# Designing an antibody Fv against a MIP18 family-like protein

Our target was a MIP18 family-like domain-containing protein from Lactobacillaceae: MLREAAKLSKTETAVMTALADVIDPELGIDMVNLGLIYNVTVVDGHCDIAMTLTTMGCPLGNMLDDAITEAALSVDGVTECDIHLVWEPAWNMGMMTRYAKVALGIHE

We began with this Fv, its heavy chain (HC) and light chain (LC) each numbered sequentially: VH: QVQLQQSGDDLVKPGASVKLSCKASGYDFLYSAIDWIKQRPGQGLEWIGRIDPLEDFTYYNEIFKGKATLTVDISSSTAYIQLSSLSSEDSAVYFCARFIIPKRAVLYWGQGTSVTVSS VL: DIQMTQSPASLSASVGETVTITCRTSGDIKNKLAWYQQKQGKSPQLLVYNANTLADGVPSRFSGSGSVTQYTLKISSLQPEDFGNYYCQHLDLDSSTFGGGTKVEIK

Modelled complex:
């Protein structure tokens, strides 16, 4: 889910766009469209990503850490990436984009 | 299935403007940057610029500043390039393509639109 | 501004031969380089990205190598479907440059 409070910088925009290429292997949908990315900030090359998972204790978290870090580091101006797993607000299906809901066959 | 469908070929007069479209499907348009690339007949590829729809950031090859204007319409998942003050050197095929940031490459290409500037 | 010099401009080779195409850059591009194939009348198709990573679905006879200012595309065991034009491209977030292209003709 994209944060609505402030406009993303050029570098933060590039990170969000790059994260849309990181696919959840079980669902076949990217992290951004699933609404798993709560916040991205980049300050002096330090990228902080606040994100969640659909279930606590999901073993895919380790596999996704490397892919997310690689995607963030691929952006010019990003030299470090820290991933912060957060559980508030709890993820729900309403956080998915319309694209993700259609792709998963979810009707609202 | 990712597709970029470009508008039909155009025949235009010198000094006029033309606006070409690139309609995307098969992915969420908001989260993917679009590149525009020029190819004159029998010649190589020339990068025009890039637009990232998420925050509407645009980037231009210096030689196309003033010639090309990149825009998007998110509601229709369509990218546009407007070419102004057309001359014979603007006769070319124009491609749109998805720029994939982690690959540092353009992966999915439209079919191209041929613009012919006639005397 | 990064300038790209691609060589040779053209080459002819027989099926089964190995060919190489070189792209030289005016400064260190840190492997931010892609290779494309374009057949007559068609859109380009990605072969290699990040200098040495093969794109999905591209035959293993294609490979990329190099670093800093010199990069190479190698086509091993050339097939009839490999003739066409090849381009290197340097890509940053806010800029890009294509090489001049190489026409590969099959004898």

None of these binders was made or tested, so every structure and binding effect is a prediction.

## HC E55→K

Due to HC E55→K, the predicted interaction was undermined. The glutamate had rested against target K7, L8 and T13 and hydrogen-bonded to the L8 backbone. The mutant could not be placed reliably, so we could only infer the cause: perhaps that bond was lost, or target K7 repelled the new positive charge.

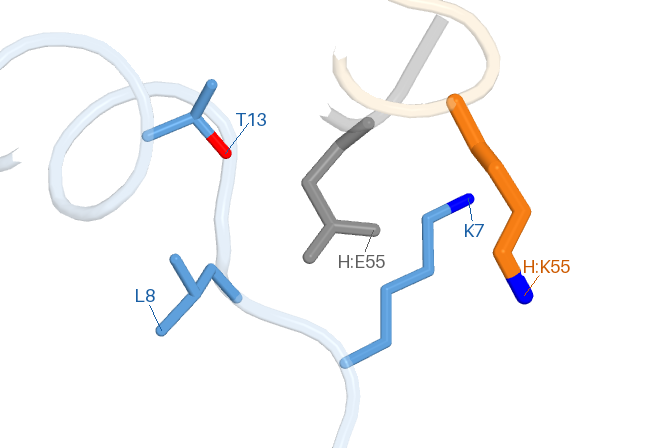
HC E55→K is overlaid on the earlier pose, with the old side chain gray, the new one orange, and target K7, L8 and T13 blue. Here and below, any dashes link polar atoms that lie close in one sampled model; the discussion ignores those that don't recur across predictions.

## HC G26→F and Y31→N

When HC G26→F and Y31→N were applied, contact with the target was expected to weaken. The glycine had only grazed target Y99, while the tyrosine lay against target A20 and V32. No dependable arrangement emerged. A small, polar asparagine plausibly covered that nonpolar patch poorly, though either change could have been responsible.

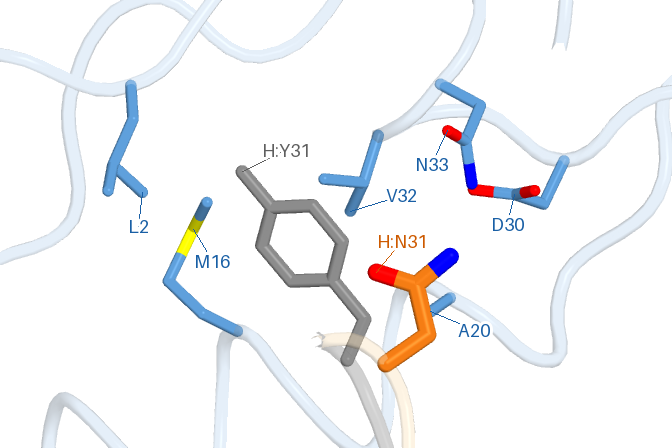
HC Y31→N is overlaid on the earlier pose near target M16, A20 and V32.

## HC D52→L and R104→K

After HC D52→L and R104→K, the predicted affinity was higher, and this mutant became the working design. At HC 52, a hydrogen bond to target T17 gave way to packing against T13 and A14, whose methyl groups suit a leucine. At HC 104, lysine preserved the hydrogen bond to the target S74 backbone and added a salt bridge to D76. Either gain might have mattered.

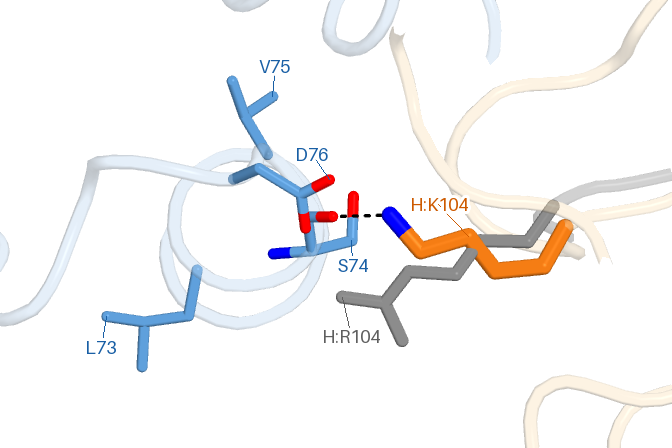
HC R104→K is shown with target S74, V75 and D76.

## HC Y31→W and P102→E

When HC Y31→W and P102→E were modeled, the complex was greatly destabilized. In the working design, the tyrosine met target R3, A20 and V32, and the proline met target A18 and D21. The mutant's placement was uncertain. Tryptophan may have been too bulky, or glutamate may have been repelled by target D21.

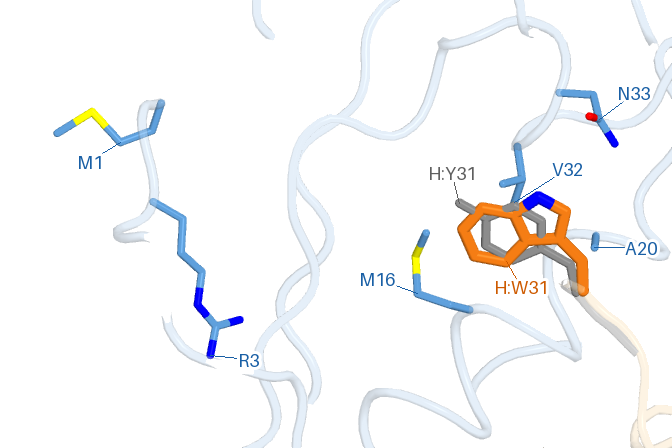
HC Y31→W appears among target R3, M16, A20 and V32.

## HC I100→T and P102→R

Due to HC I100→T and P102→R, the computed interaction was weakened. HC 100 merely brushed target D21 with either side chain. The arginine kept proline's contacts with target A18 and D21, reached A71, hydrogen-bonded to the D21 backbone and formed a salt bridge with E70. So here the interface looked richer yet fared worse, and the contacts did not tell us why.

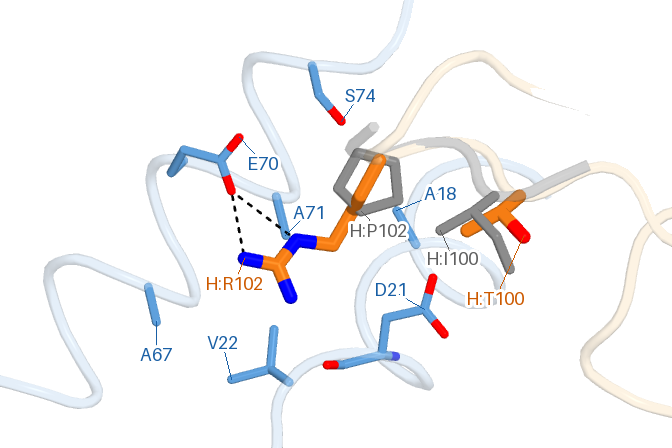
HC P102→R and I100→T are shown with target A18, D21, E70 and A71.

## LC K32→R and T53→K

With LC K32→R and T53→K applied, binding was expected to persist essentially unchanged. Arginine made the same salt bridge to target D76 as lysine, suggesting that either positive side chain would serve. LC 53 had no lasting contact with the target before or after. We kept neither change.

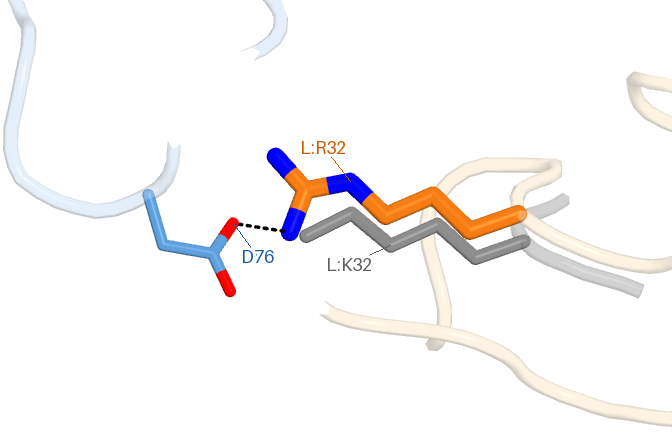
LC K32→R is shown beside target D76.

## HC Y31→A and I101→F

After HC Y31→A and I101→F, the modeled affinity was far lower, with no trustworthy structure to inspect. Alanine removed the ring that had covered target R3, A20 and V32. The isoleucine had nestled against A14, T17 and A18 on a target helix, where a rigid phenyl ring may not have fitted. We could not separate the two effects.

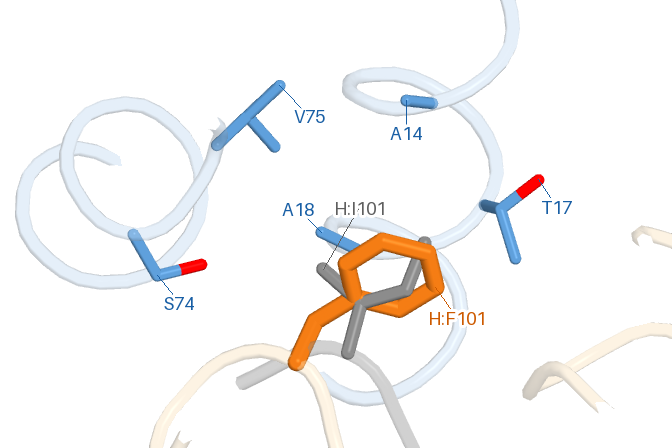
HC I101→F appears with target A14, T17 and A18.

## HC Y27→G and E55→I

When HC Y27→G and E55→I were modeled, the complex was severely destabilized and its geometry unclear. The tyrosine had hardly touched target Y99, but may have supported its own loop. And isoleucine's side chain could not reproduce glutamate's hydrogen bond to the target L8 backbone, a possible link to the earlier result at HC 55.

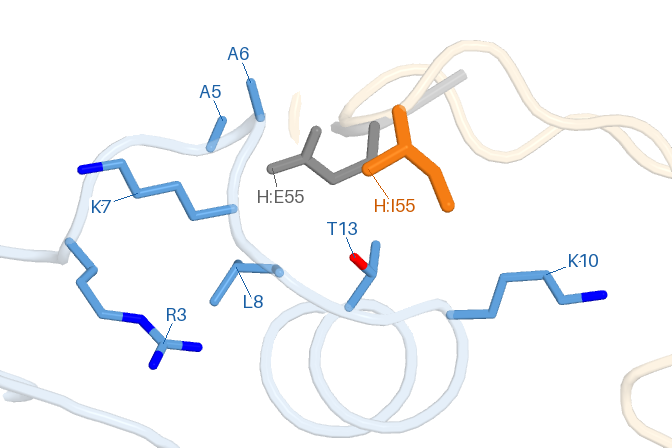
HC E55→I is shown near target K7, L8 and T13.

## HC P102→L

With HC P102→L, the predicted interaction was largely undisturbed. Proline had touched target A18 and D21, whereas leucine touched D21, E70 and A71. That looked like an even trade, and it suggested that the proline ring was dispensable. The working design stayed as it was.

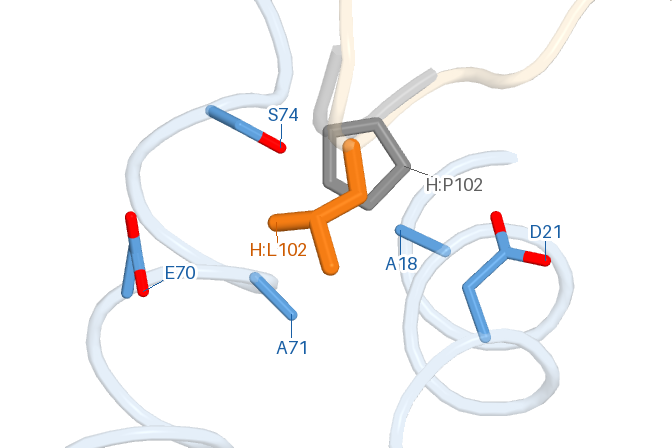
HC P102→L appears with target A18, D21, E70 and A71.

## HC L30→Q and R98→E

When HC L30→Q and R98→E were applied, the hold on the target was predicted to weaken sharply. The leucine had made no consistent contact, but the arginine had formed a salt bridge with target D21. Putting an acid opposite an acid was therefore the likelier cause, although paired changes and an unreliable model left that open.

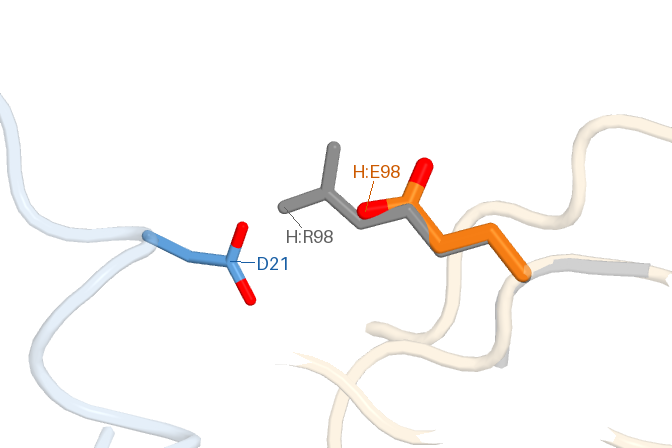
HC R98→E is overlaid on the earlier pose beside target D21.

## HC F57→D and P102→T

After HC F57→D and P102→T, the computed affinity was much higher, and both changes entered the working design. Phenylalanine had lain across target S9, K10 and T13. Aspartate stayed against K10 and hydrogen-bonded to T13, while the backbone of neighboring HC T58 gained a hydrogen bond to target K10.

Now, at HC 102, threonine retained proline's packing against target A18 and D21, added A71, and hydrogen-bonded to D21. Compact polar side chains seemed to suit both sites, though this mutant could not divide the credit.

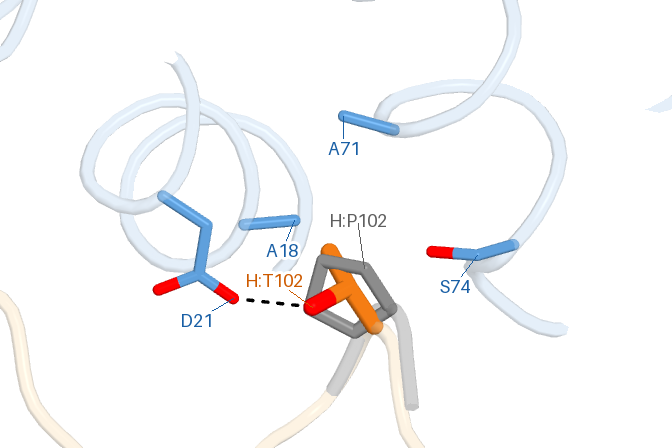
HC P102→T is shown with target A18, D21 and A71.

## HC D57→S and Y59→F

When HC D57→S and Y59→F were modeled, the complex was essentially unaffected, and neither change was kept. Serine only skimmed target K10 and T13, giving up aspartate's hydrogen bond, while phenylalanine leaned on K10 as tyrosine had. Elsewhere, HC D28 came near the similarly charged target D30. Apparently, neither that hydrogen bond nor the tyrosine hydroxyl was essential.

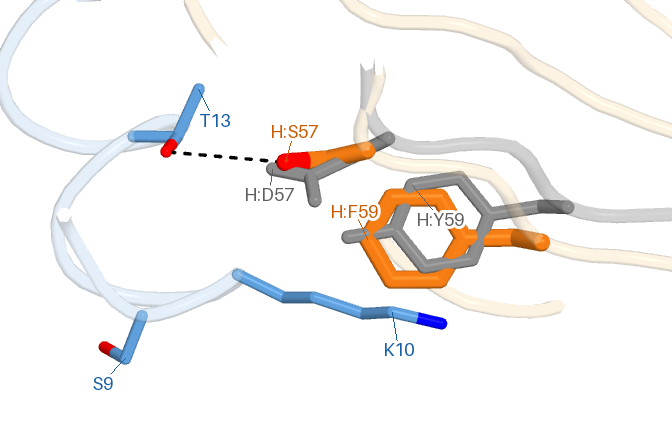
HC D57→S and Y59→F appear with target S9, K10 and T13.

## HC T102→Q

Due to HC T102→Q, the predicted interaction was undermined. Glutamine held on to target A71 but lost threonine's packing against A18 and D21, along with the hydrogen bond to D21. This change came alone, so the lesson was cleaner: being polar was not enough, and threonine's short reach probably put its hydroxyl where it was useful.

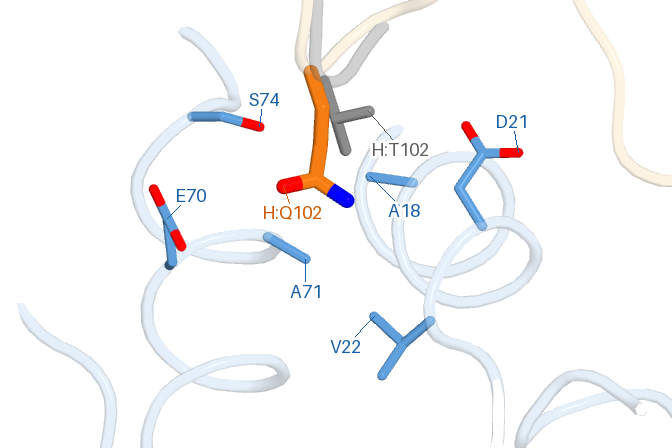
HC T102→Q is shown among target A18, D21 and A71.

## HC L54→W and I100→R

With HC L54→W and I100→R applied, binding was expected to weaken greatly. The leucine had fitted against target T13 and M16, and the isoleucine had just reached target D21. The mutant found no convincing position. Tryptophan may have crowded the target helix, or arginine may have disturbed its own loop.

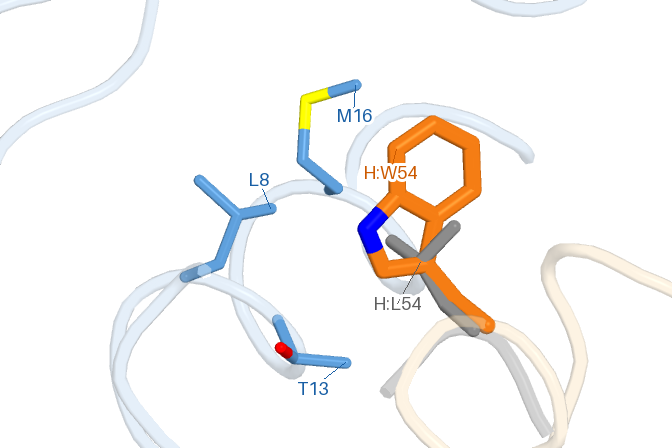
HC L54→W appears with target L8, T13 and M16.

## HC G26→K

After HC G26→K, the predicted affinity was about the same. Glycine had made only glancing contact with target Y99, and lysine found no regular partner. At the edge of the interface there seemed little to gain or lose, and glycine stayed.

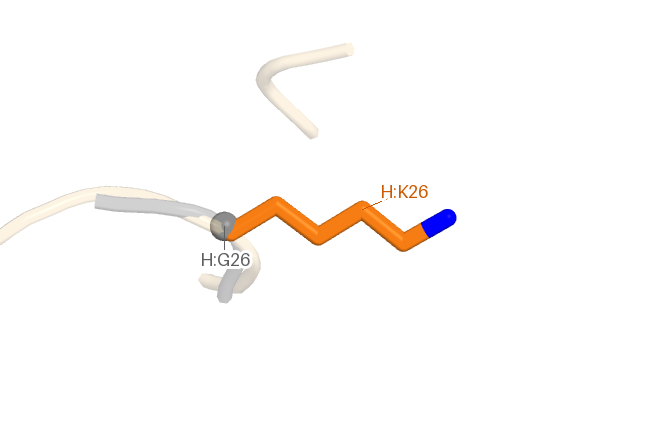
HC G26→K is shown with no target residue close enough to draw.

## HC S32→Y and D57→Y

When HC S32→Y and D57→Y were modeled, the complex was strongly destabilized. HC 32 went from brushing target T17 to packing against A20 and hydrogen-bonding to its backbone. HC 57 lost its hydrogen bond to target T13, but spread over K7, S9, K10 and T13 and bonded to the L8 and K10 backbones.

Meanwhile, hydrogen bonds vanished between HC D28 and target N33, and between the HC T58 backbone and target K10. The large rings may have won their contacts by displacing the surrounding interface.

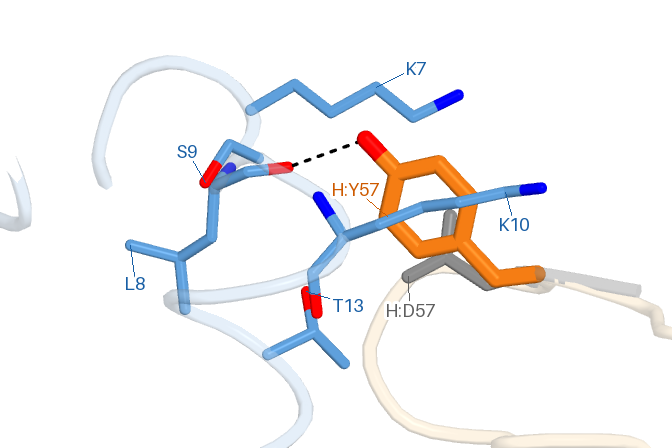
HC D57→Y appears with target K7, L8, S9, K10 and T13.

## HC D28→G

Due to HC D28→G, the predicted interaction was reinforced, and the change joined the working design. Aspartate had hydrogen-bonded to target N33 and rested on Y99, whereas glycine scarcely touched either. Those contacts did not explain the gain. Removing a negative charge near target D30 may have helped, or glycine may have let the loop relax.

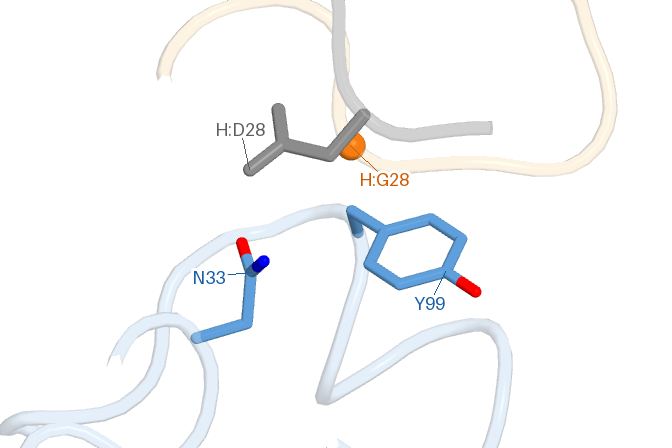
HC D28→G is shown with target N33 and Y99.

## HC D28→G, D52→L, F57→D, P102→T and R104→K together

The best design overall carried these five changes and the original LC. It was predicted to bind far better than the starting Fv, and its interface was modeled with confidence.

Here was its sequence: VH: QVQLQQSGDDLVKPGASVKLSCKASGYGFLYSAIDWIKQRPGQGLEWIGRILPLEDDTYYNEIFKGKATLTVDISSSTAYIQLSSLSSEDSAVYFCARFIITKKAVLYWGQGTSVTVSS VL: DIQMTQSPASLSASVGETVTITCRTSGDIKNKLAWYQQKQGKSPQLLVYNANTLADGVPSRFSGSGSVTQYTLKISSLQPEDFGNYYCQHLDLDSSTFGGGTKVEIK

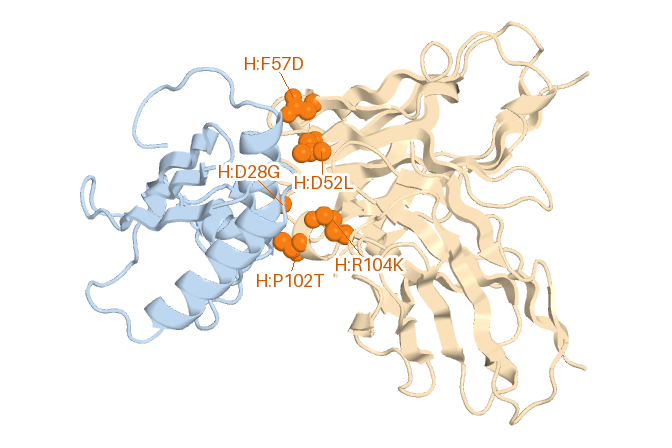
The whole final complex is shown with the target pale blue, the binder pale orange, and side chains that differ from the start as orange spheres.

So what did this target want? Along its helical face from T13 to A18, the predictions favored medium-sized aliphatic side chains: HC L52, L54 and I101. Beside them, the ring of HC Y31 covered target M16 and V32. Every mutant replacing HC Y31, L54 or I101 fared worse, though each also carried a second change.

Around that core, the predictions favored well-placed polar groups: HC E55 at the target L8 backbone, HC T102 at target D21, and HC K104 at the target S74 backbone. Near target K10, they favored a small polar residue at HC 57 and accepted either tyrosine or phenylalanine at HC 59. Target D76 paired with lysine or arginine at LC 32, and with the backbone of LC L93.

Finally, the predictions argued against reversing the charge at HC 55, lengthening HC T102 to glutamine, or keeping aspartate at HC 28. Less certainly, they disfavored acids at HC 98 and 102, and bulky rings at HC 32, 54, 57 and 101. Side chains that fitted their surroundings seemed to matter more than simply adding contacts.